# Designing a minibinder for a Mucilaginibacter peptidase

The target is a Peptidase M15C domain-containing protein from Mucilaginibacter.

Target sequence: MNTPNGYQEINALFGNPANPDGSENKAWVHAHIQLVKPPAGWKLYYQGDSGSLTPYPGLQMHVLLAPVFTTVMNEIWAYVAGQLKNPGDDDVRAWLHQYRLDITAGCFNFRPSSGDHTKLSLHSYGIAIDWDPLHNPHKKPLTKTLPDWWYAIWQKHGFSDGRHFKTPDPMHVQFATGA

Starting binder: SRSRQNRAQFFRLADFLLSEGVDEASAAEIVRSRMRRNNDDDDDDEEEDEREIQALIDEAKAAIAAR

Predicted complex (target, then binder):
């Protein structure tokens, strides 16, 4: 599956989540969005405004993205395990948690793009995922990011990230370019 | 307001979280955060949004109990 560039290629590959009037296409959502749990070993969290962490059981995601998401998550796990000496699962989880690599704000979310309300957010397709927004804010200038090796693993598997957006969005990874 | 136009997706989120064992207060916080990300209009009615979140949670609980 090759990474689409621009909305025409995105729609051709993933379908169009919007009706002609701009509303959510519920039949499309039923057919293409599934609940995806993280691979074995992983535990994901949502962090609310209070700073409290809530277990986040999984992501609503485009059906085509689930295998590549699982591959990326397994490679991140393997990278972290390689940083440790003879780790058990608890050791890998503790390292991920220490570096806030287990905090997500989700995937599927039908809405306009915040940068251009005439266009859909790629979250509307279930092909974009936000990670640790509290520490990786969508703002100018770009000040904090997740680790470079983390982005490199996503990029290896056809994702791009929001560090280069007009308003930088370091939390954001997406399976598309030009949108 | 606009959060009501997207009610189906917020219900699906609440249903998922509660059925996976997330407590009601935490599920409500996550739904609230999702609504805020979808709504950047200054005409937000916070009281009405809180009533809608509570309604979504109550409906999801009933749906889970029924199956």
């Amino acid at each position: 599956m090759n990474t689409p560039n621009g909305y025409q290629e995105i729609n051709a590959l993933f379908g169009n989540p919007a009706n002609p009037d701009g509303s959510e296409n519920k039949a499309w959502v039923h057919a293409h969005i599934q609940l995806v749990k993280p691979p074995a070993g992983w535990k994901l969290y949502y962090q609310g405004d209070s700073g409290s962490l809530t277990p986040y059981p999984g992501l609503q995601m485009h059906v085509l993205l689930a295998p590549v998401f699982t591959t990326v998550m397994n490679e991140i796990w393997a990278y972290v395990a390689g940083q440790l000496k003879n780790p058990g699962d608890d050791d890998v989880r503790a390292w991920l948690h220490q570096y806030r690599l287990d905090i997500t704000a989700g995937c599927f979310n039908f809405r306009p793009s915040s940068g251009d309300h005439t266009k859909l957010s790629l979250h509307s397709y279930g092909i974009a995922i936000d990670w640790d927004p509290l520490h990786n804010p969508h703002k100018k200038p770009l000040t904090k990011t997740l680790p470079d090796w983390w982005y490199a693993i996503w990029q290896k598997h056809g994702f791009s990230d929001g560090r280069h957006f007009k308003t930088p969005d370091p939390m954001h990874v997406q399976f598309a370019t030009g949108a | 307001s606009r959060s009501r136009q997207n009610r189906a997706q917020f219900f699906r989120l609440a249903d998922f979280l509660l059925s996976e064992g997330v407590d009601e207060a935490s599920a409500a916080e996550i739904v609230r955060s999702r609504m805020r990300r979808n709504n950047d209009d200054d005409d937000d009615d916070e009281e009405e949004d809180e009533r809608e979140i509570q309604a979504l949670i109550d409906e999801a609980k009933a749906a889970i109990a029924a199956r």

Every structure and outcome here is a computed prediction, and none is a measurement.

## Round 1: Q9G, L13F, V22A, E29L

How do these swaps compare with the starting binder, the first reference?

Result: Computed binding goes down. The complex cannot be modelled reliably, so the cause is uncertain. In the reference, binder Gln9 and Glu29 hydrogen-bond to the backbone of target Phe110 and Asp49, respectively, which glycine and leucine side chains cannot do.

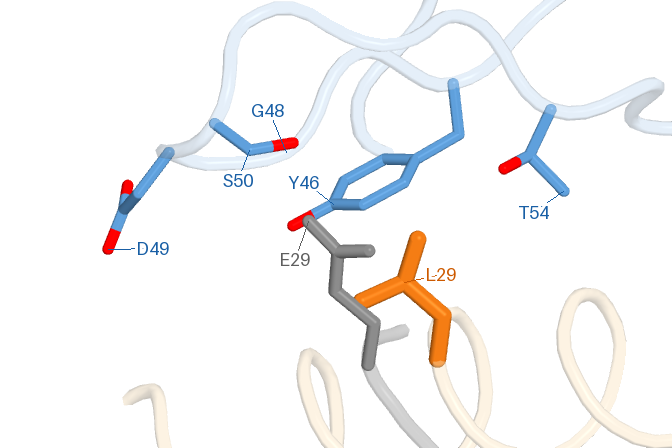
E29L near target Tyr46, Gly48 and Asp49, with the old side chain gray, the new one orange and target residues blue. Here and below, any dashes link polar atoms that lie close in one sampled model; only those that persist from model to model count as bonds in the text.

## Round 2: R34Q

What happens when this helix 2 arginine becomes glutamine?

Result: A large predicted gain makes this the new reference. Binder Arg34 hydrogen-bonds to target Tyr56 and the Phe108 backbone. Gln34 instead bonds to the target's Ala105 backbone, while its own backbone bonds to target Asn109. A shorter, neutral amide probably fits this polar site better.

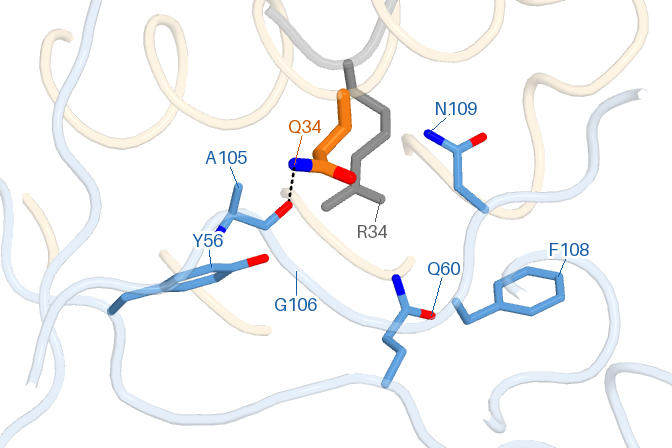
R34Q with target Tyr56, Ala105, Phe108 and Asn109.

## Round 3: A8I, F16L, E20V, S33V

What do aliphatic side chains do at these positions?

Result: They are predicted to diminish binding sharply, and no dependable bound structure emerges. Valines cannot reproduce binder Glu20's salt bridge to target Lys37 or binder Ser33's hydrogen bond to target Tyr46, though neither loss is tested alone.

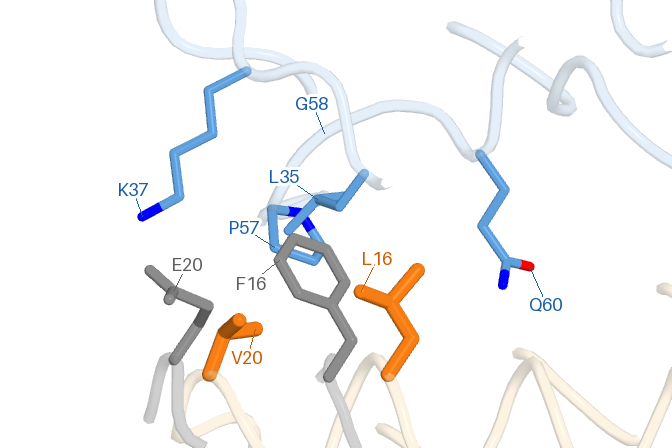
F16L and E20V with target Leu35, Lys37 and Pro57.

## Round 4: R2F, R12K, I30W, Q34L

How does the binder respond to these swaps across helices 1 and 2?

Result: It underperforms badly in silico, and its placement is uncertain. Tryptophan may crowd the spot where binder Ile30 meets target Tyr46, Thr54 and Tyr56, and leucine lacks binder Gln34's hydrogen-bonding amide.

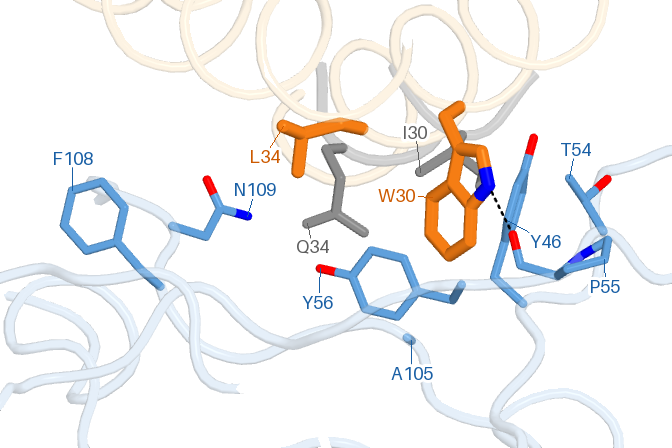
I30W and Q34L with target Tyr46, Tyr56, Ala105 and Asn109.

## Round 5: Q5Y, N6S, Q9H, A65R

What follows from three swaps in helix 1 and one in helix 3?

Result: The predicted loss is large. Binder Ser6 loses Asn6's hydrogen bond to the target's Phe110 backbone, which may matter, although binder His9 adds one to target Phe108. Binder positions 5 and 65 make no lasting contact before or after.

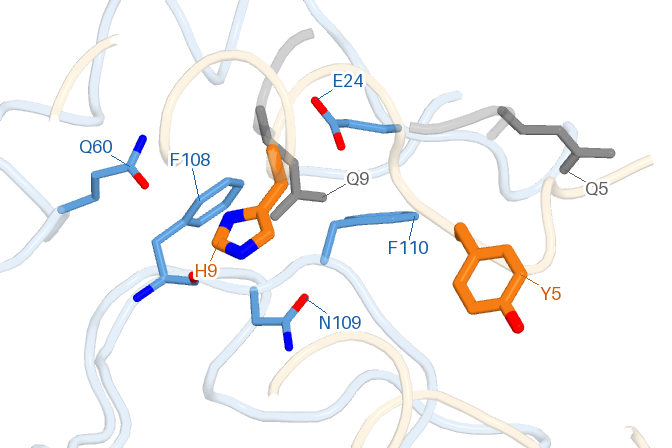
Q9H and Q5Y with target Phe108, Asn109 and Phe110.

## Round 6: R12F

What does an aromatic ring do at this helix 1 position?

Result: It is expected to hurt binding. Binder Arg12 only grazes target Val29 and Gln60, and Phe12 grazes Gln60, so these contacts explain little. Charge may matter, since Arg12 pairs with target Glu24 in the starting design.

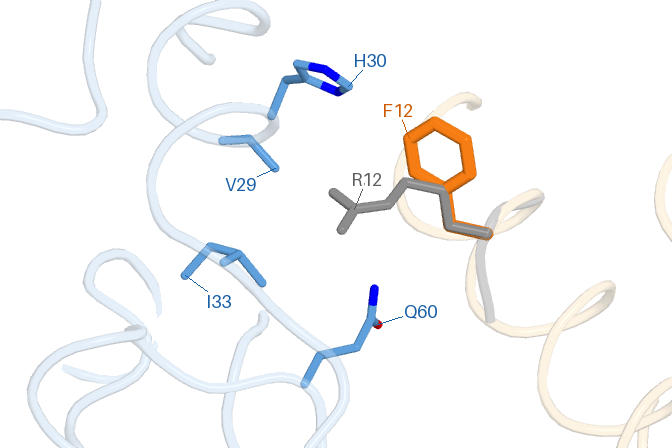
R12F with target Val29 and Gln60.

## Round 7: S33D

How does aspartate compare with serine in helix 2?

Result: It is predicted to boost binding and becomes the reference. Binder Asp33 keeps serine's hydrogen bond to target Tyr46, adds contact with target Gly48 and bonds to the target's Asp49 backbone. Binder Gln34 also gains a bond to Tyr46. These additions apparently outweigh having a negative charge near Asp49.

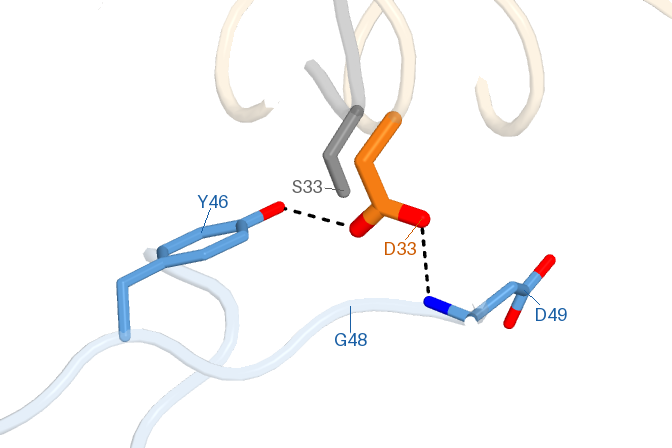
S33D with target Tyr46, Gly48 and Asp49.

## Round 8: R12K, L13A, E20F, R37P

What comes of changing three charged residues and a leucine?

Result: Computed binding goes down steeply. Binder positions 12, 20 and 37 lose their salt bridges to target Glu24, Lys37 and Asp130, respectively. Proline may also distort helix 2, but the combination hides which swap matters most.

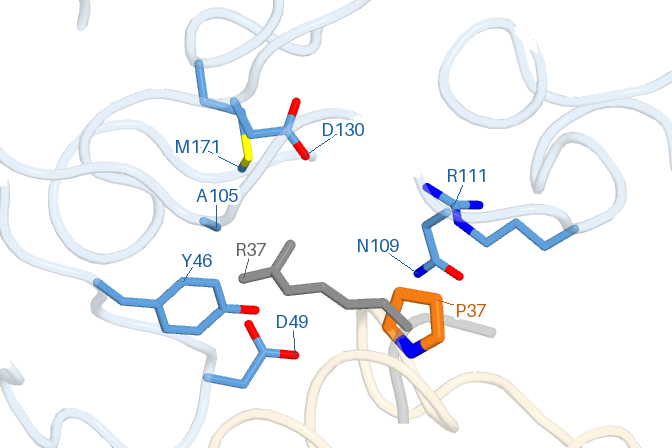
R37P with target Arg111 and Asp130.

## Round 9: R2L, A8G, F16L, I30T

How does the binder fare with smaller side chains here?

Result: It underperforms by a wide margin in silico. Binder Thr30 keeps target Tyr46 but loses Thr54 and Tyr56. Binder Leu16 loses target Gly58 and Gln60, and binder Gly8 no longer reaches target Lys26. Thinner packing is a plausible cause.

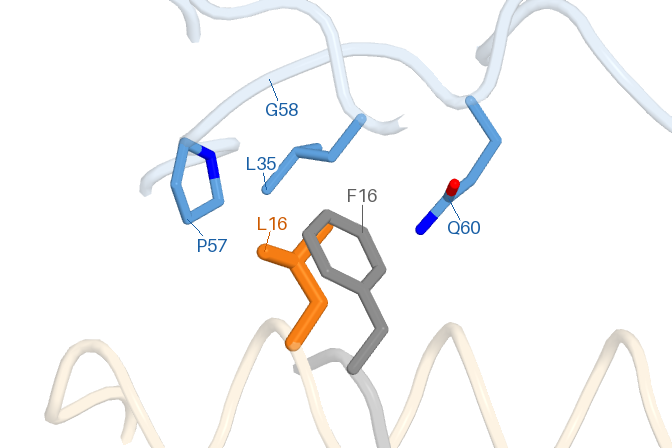
F16L with target Leu35, Pro57, Gly58 and Gln60.

## Round 10: N6E, L13F, F16H, R36K

What is the effect of three helix 1 swaps plus a lysine in helix 2?

Result: There is a large predicted loss, with no trustworthy model of the complex. Histidine may be too polar to replace binder Phe16 against target Leu35 and Pro57. Lysine could also alter binder Arg36's salt bridge to target Asp49.

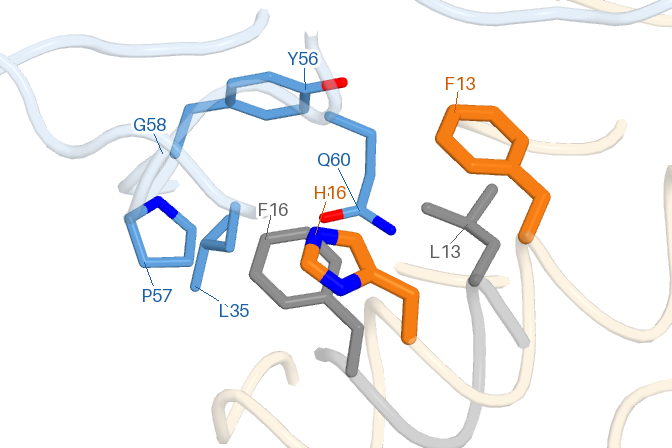
F16H and L13F with target Leu35, Pro57 and Gln60.

## Round 11: Q9H, D33S, E46D, K61Q

What if serine returns to position 33 alongside these other swaps?

Result: The set is expected to hurt binding greatly. Binder Ser33 gives up target Gly48 and the Asp49 backbone, consistent with round 7. Binder His9 loses Gln9's bond to the target's Phe110 backbone. The helix 3 swaps lie off the interface.

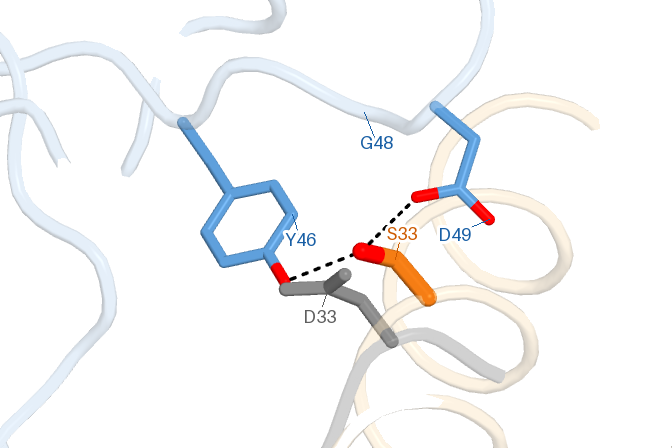
D33S with target Tyr46, Gly48 and Asp49.

## Round 12: L13N

What does a polar side chain do at this helix 1 position?

Result: Computed binding goes down. Binder Asn13 hydrogen-bonds to target Gln60, which Leu13 only brushes, but binder Arg2, Ala8 and Asp33 lose contacts. Leucine may support the binder's own fold, so an added hydrogen bond need not help.

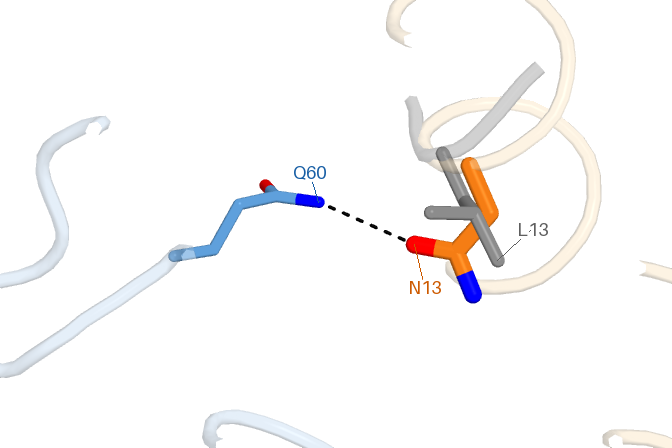
L13N with target Gln60.

## Round 13: A8S, F16I, E29D, D49N

How do these swaps across all three helices fare?

Result: They outperform in silico and become the reference. Binder Ser8 adds a hydrogen bond to target Glu24. Binder Ile16 keeps target Leu35 and Gln60 but releases Pro57 and Gly58. Binder Arg12 trades its Glu24 salt bridge for bonds to target Gln60 and the Ile33 backbone. Binder Asp29 loses Glu29's bond to target Ser50, and binder Asn49 lies off the interface. No single swap can be credited.

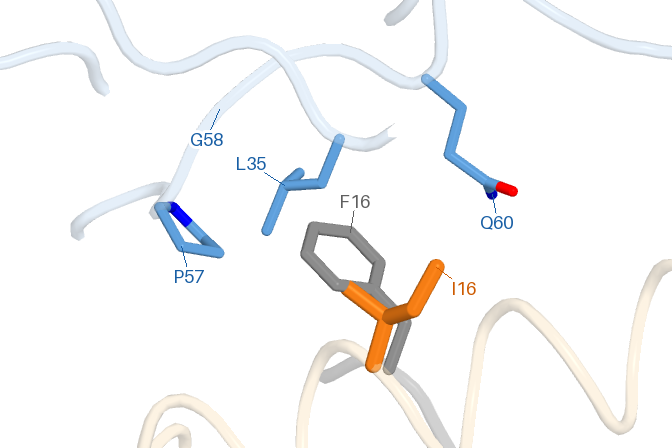
F16I with target Leu35, Pro57, Gly58 and Gln60.

## Round 14: I16V

What does trimming this helix 1 isoleucine do?

Result: Predicted binding is about unchanged, and the reference keeps Ile16. Binder Val16 retains target Leu35 but loses Gln60, while binder Arg12 returns to target Glu24 and binder Val22 regains target Pro57. These shifts may offset one another.

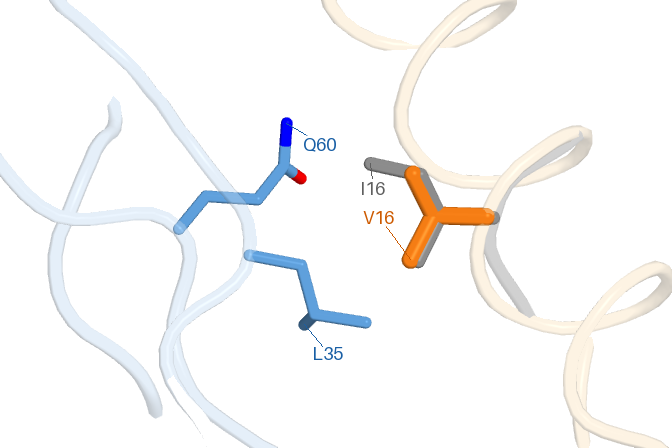
I16V with target Leu35 and Gln60.

## Round 15: D40E

What does lengthening this acidic loop residue do?

Result: Computed binding holds roughly level, so Asp40 stays. Binder Glu40 rests against target Ser114 instead of hydrogen-bonding to target His117, suggesting that this bond is replaceable.

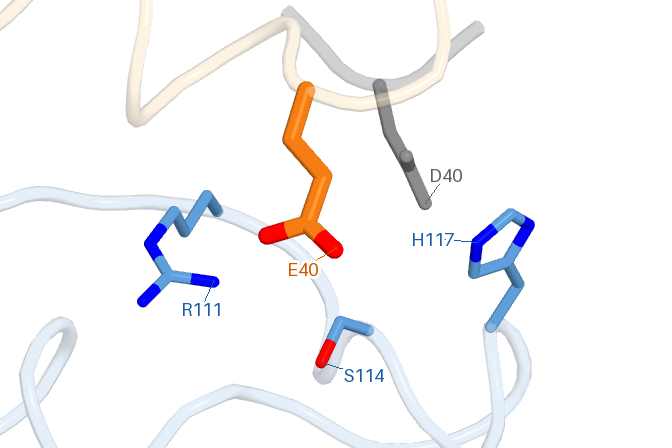
D40E with target Ser114 and His117.

## Round 16: S8D, E20M, I30M, R36E

What happens with two new acids and two methionines?

Result: The swaps are predicted to diminish binding greatly. Binder Asp8 gains a salt bridge to target Lys26, but binder Met20 loses the one to target Lys37, and binder Met30 loses target Thr54. Binder Glu36 puts a negative charge beside target Asp49, probably turning attraction into repulsion.

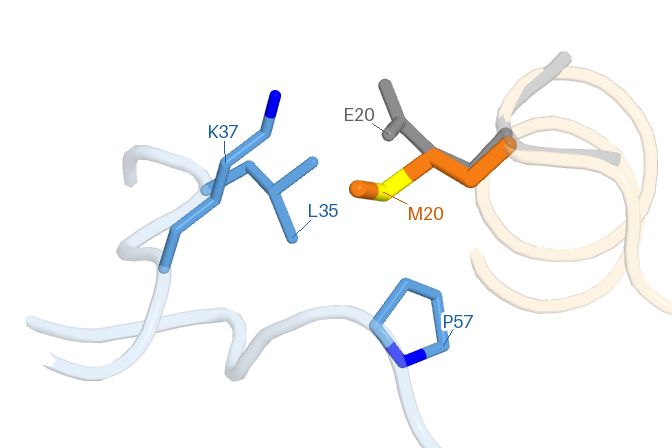
E20M with target Leu35, Lys37 and Pro57.

## Round 17: L13M, D29R, Q34M, R37G

How do one helix 1 swap and three in helix 2 compare with the reference?

Result: They give a predicted loss. Binder Met34 touches target Asn109 but loses Gln34's hydrogen bonds, and binder Gly37 forfeits Arg37's salt bridges to target Asp49 and Asp130. Either could contribute. Binder positions 13 and 29 make only glancing contact before and after.

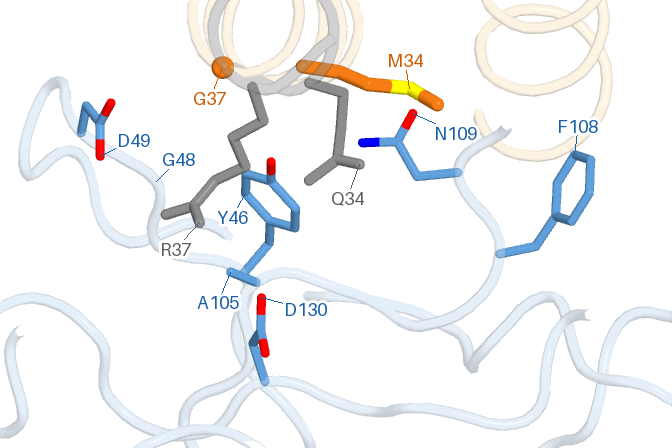
Q34M and R37G with target Tyr46, Asp49, Asn109 and Asp130.

## The final design

The best design is the round 13 reference, carrying A8S, F16I, E29D, S33D, R34Q and D49N. It far outperforms the start in silico, with a confidently predicted interface.

Final sequence: SRSRQNRSQFFRLADILLSEGVDEASAADIVRDQMRRNNDDDDDDEEENEREIQALIDEAKAAIAAR

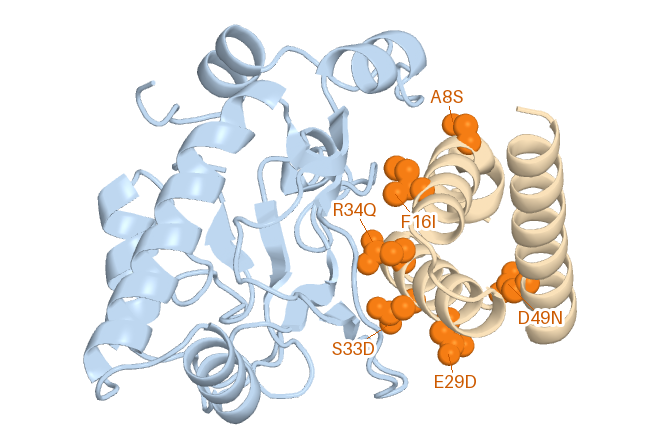
The final complex, with the target pale blue, the binder pale orange and side chains that differ from the start as orange spheres.

## What this target wants

The clearest predicted preferences lie in binder helix 2: a neutral amide, Gln34, bonding to target Tyr46, Ala105 and Asn109, and a short acid, Asp33, reaching target Tyr46 and the Asp49 backbone. Single swaps also favor binder Arg12 over phenylalanine and Leu13 over asparagine. Binder position 16 accepts isoleucine or valine against target Leu35, and position 40 accepts either acid.

Evidence from combined swaps is less certain. It favors binder Ile30 against target Tyr46, Thr54 and Tyr56, and binder Asn6 and Gln9 at the target's Phe110 backbone. It also favors matched charges: binder Glu20 with target Lys37, and binder Arg36 and Arg37 with the target's acidic Asp49 and Asp130 patch.

The predictions argue against nonpolar replacements at binder positions 20 and 34, resizing Ile30, an acid at 36, and proline or glycine at 37.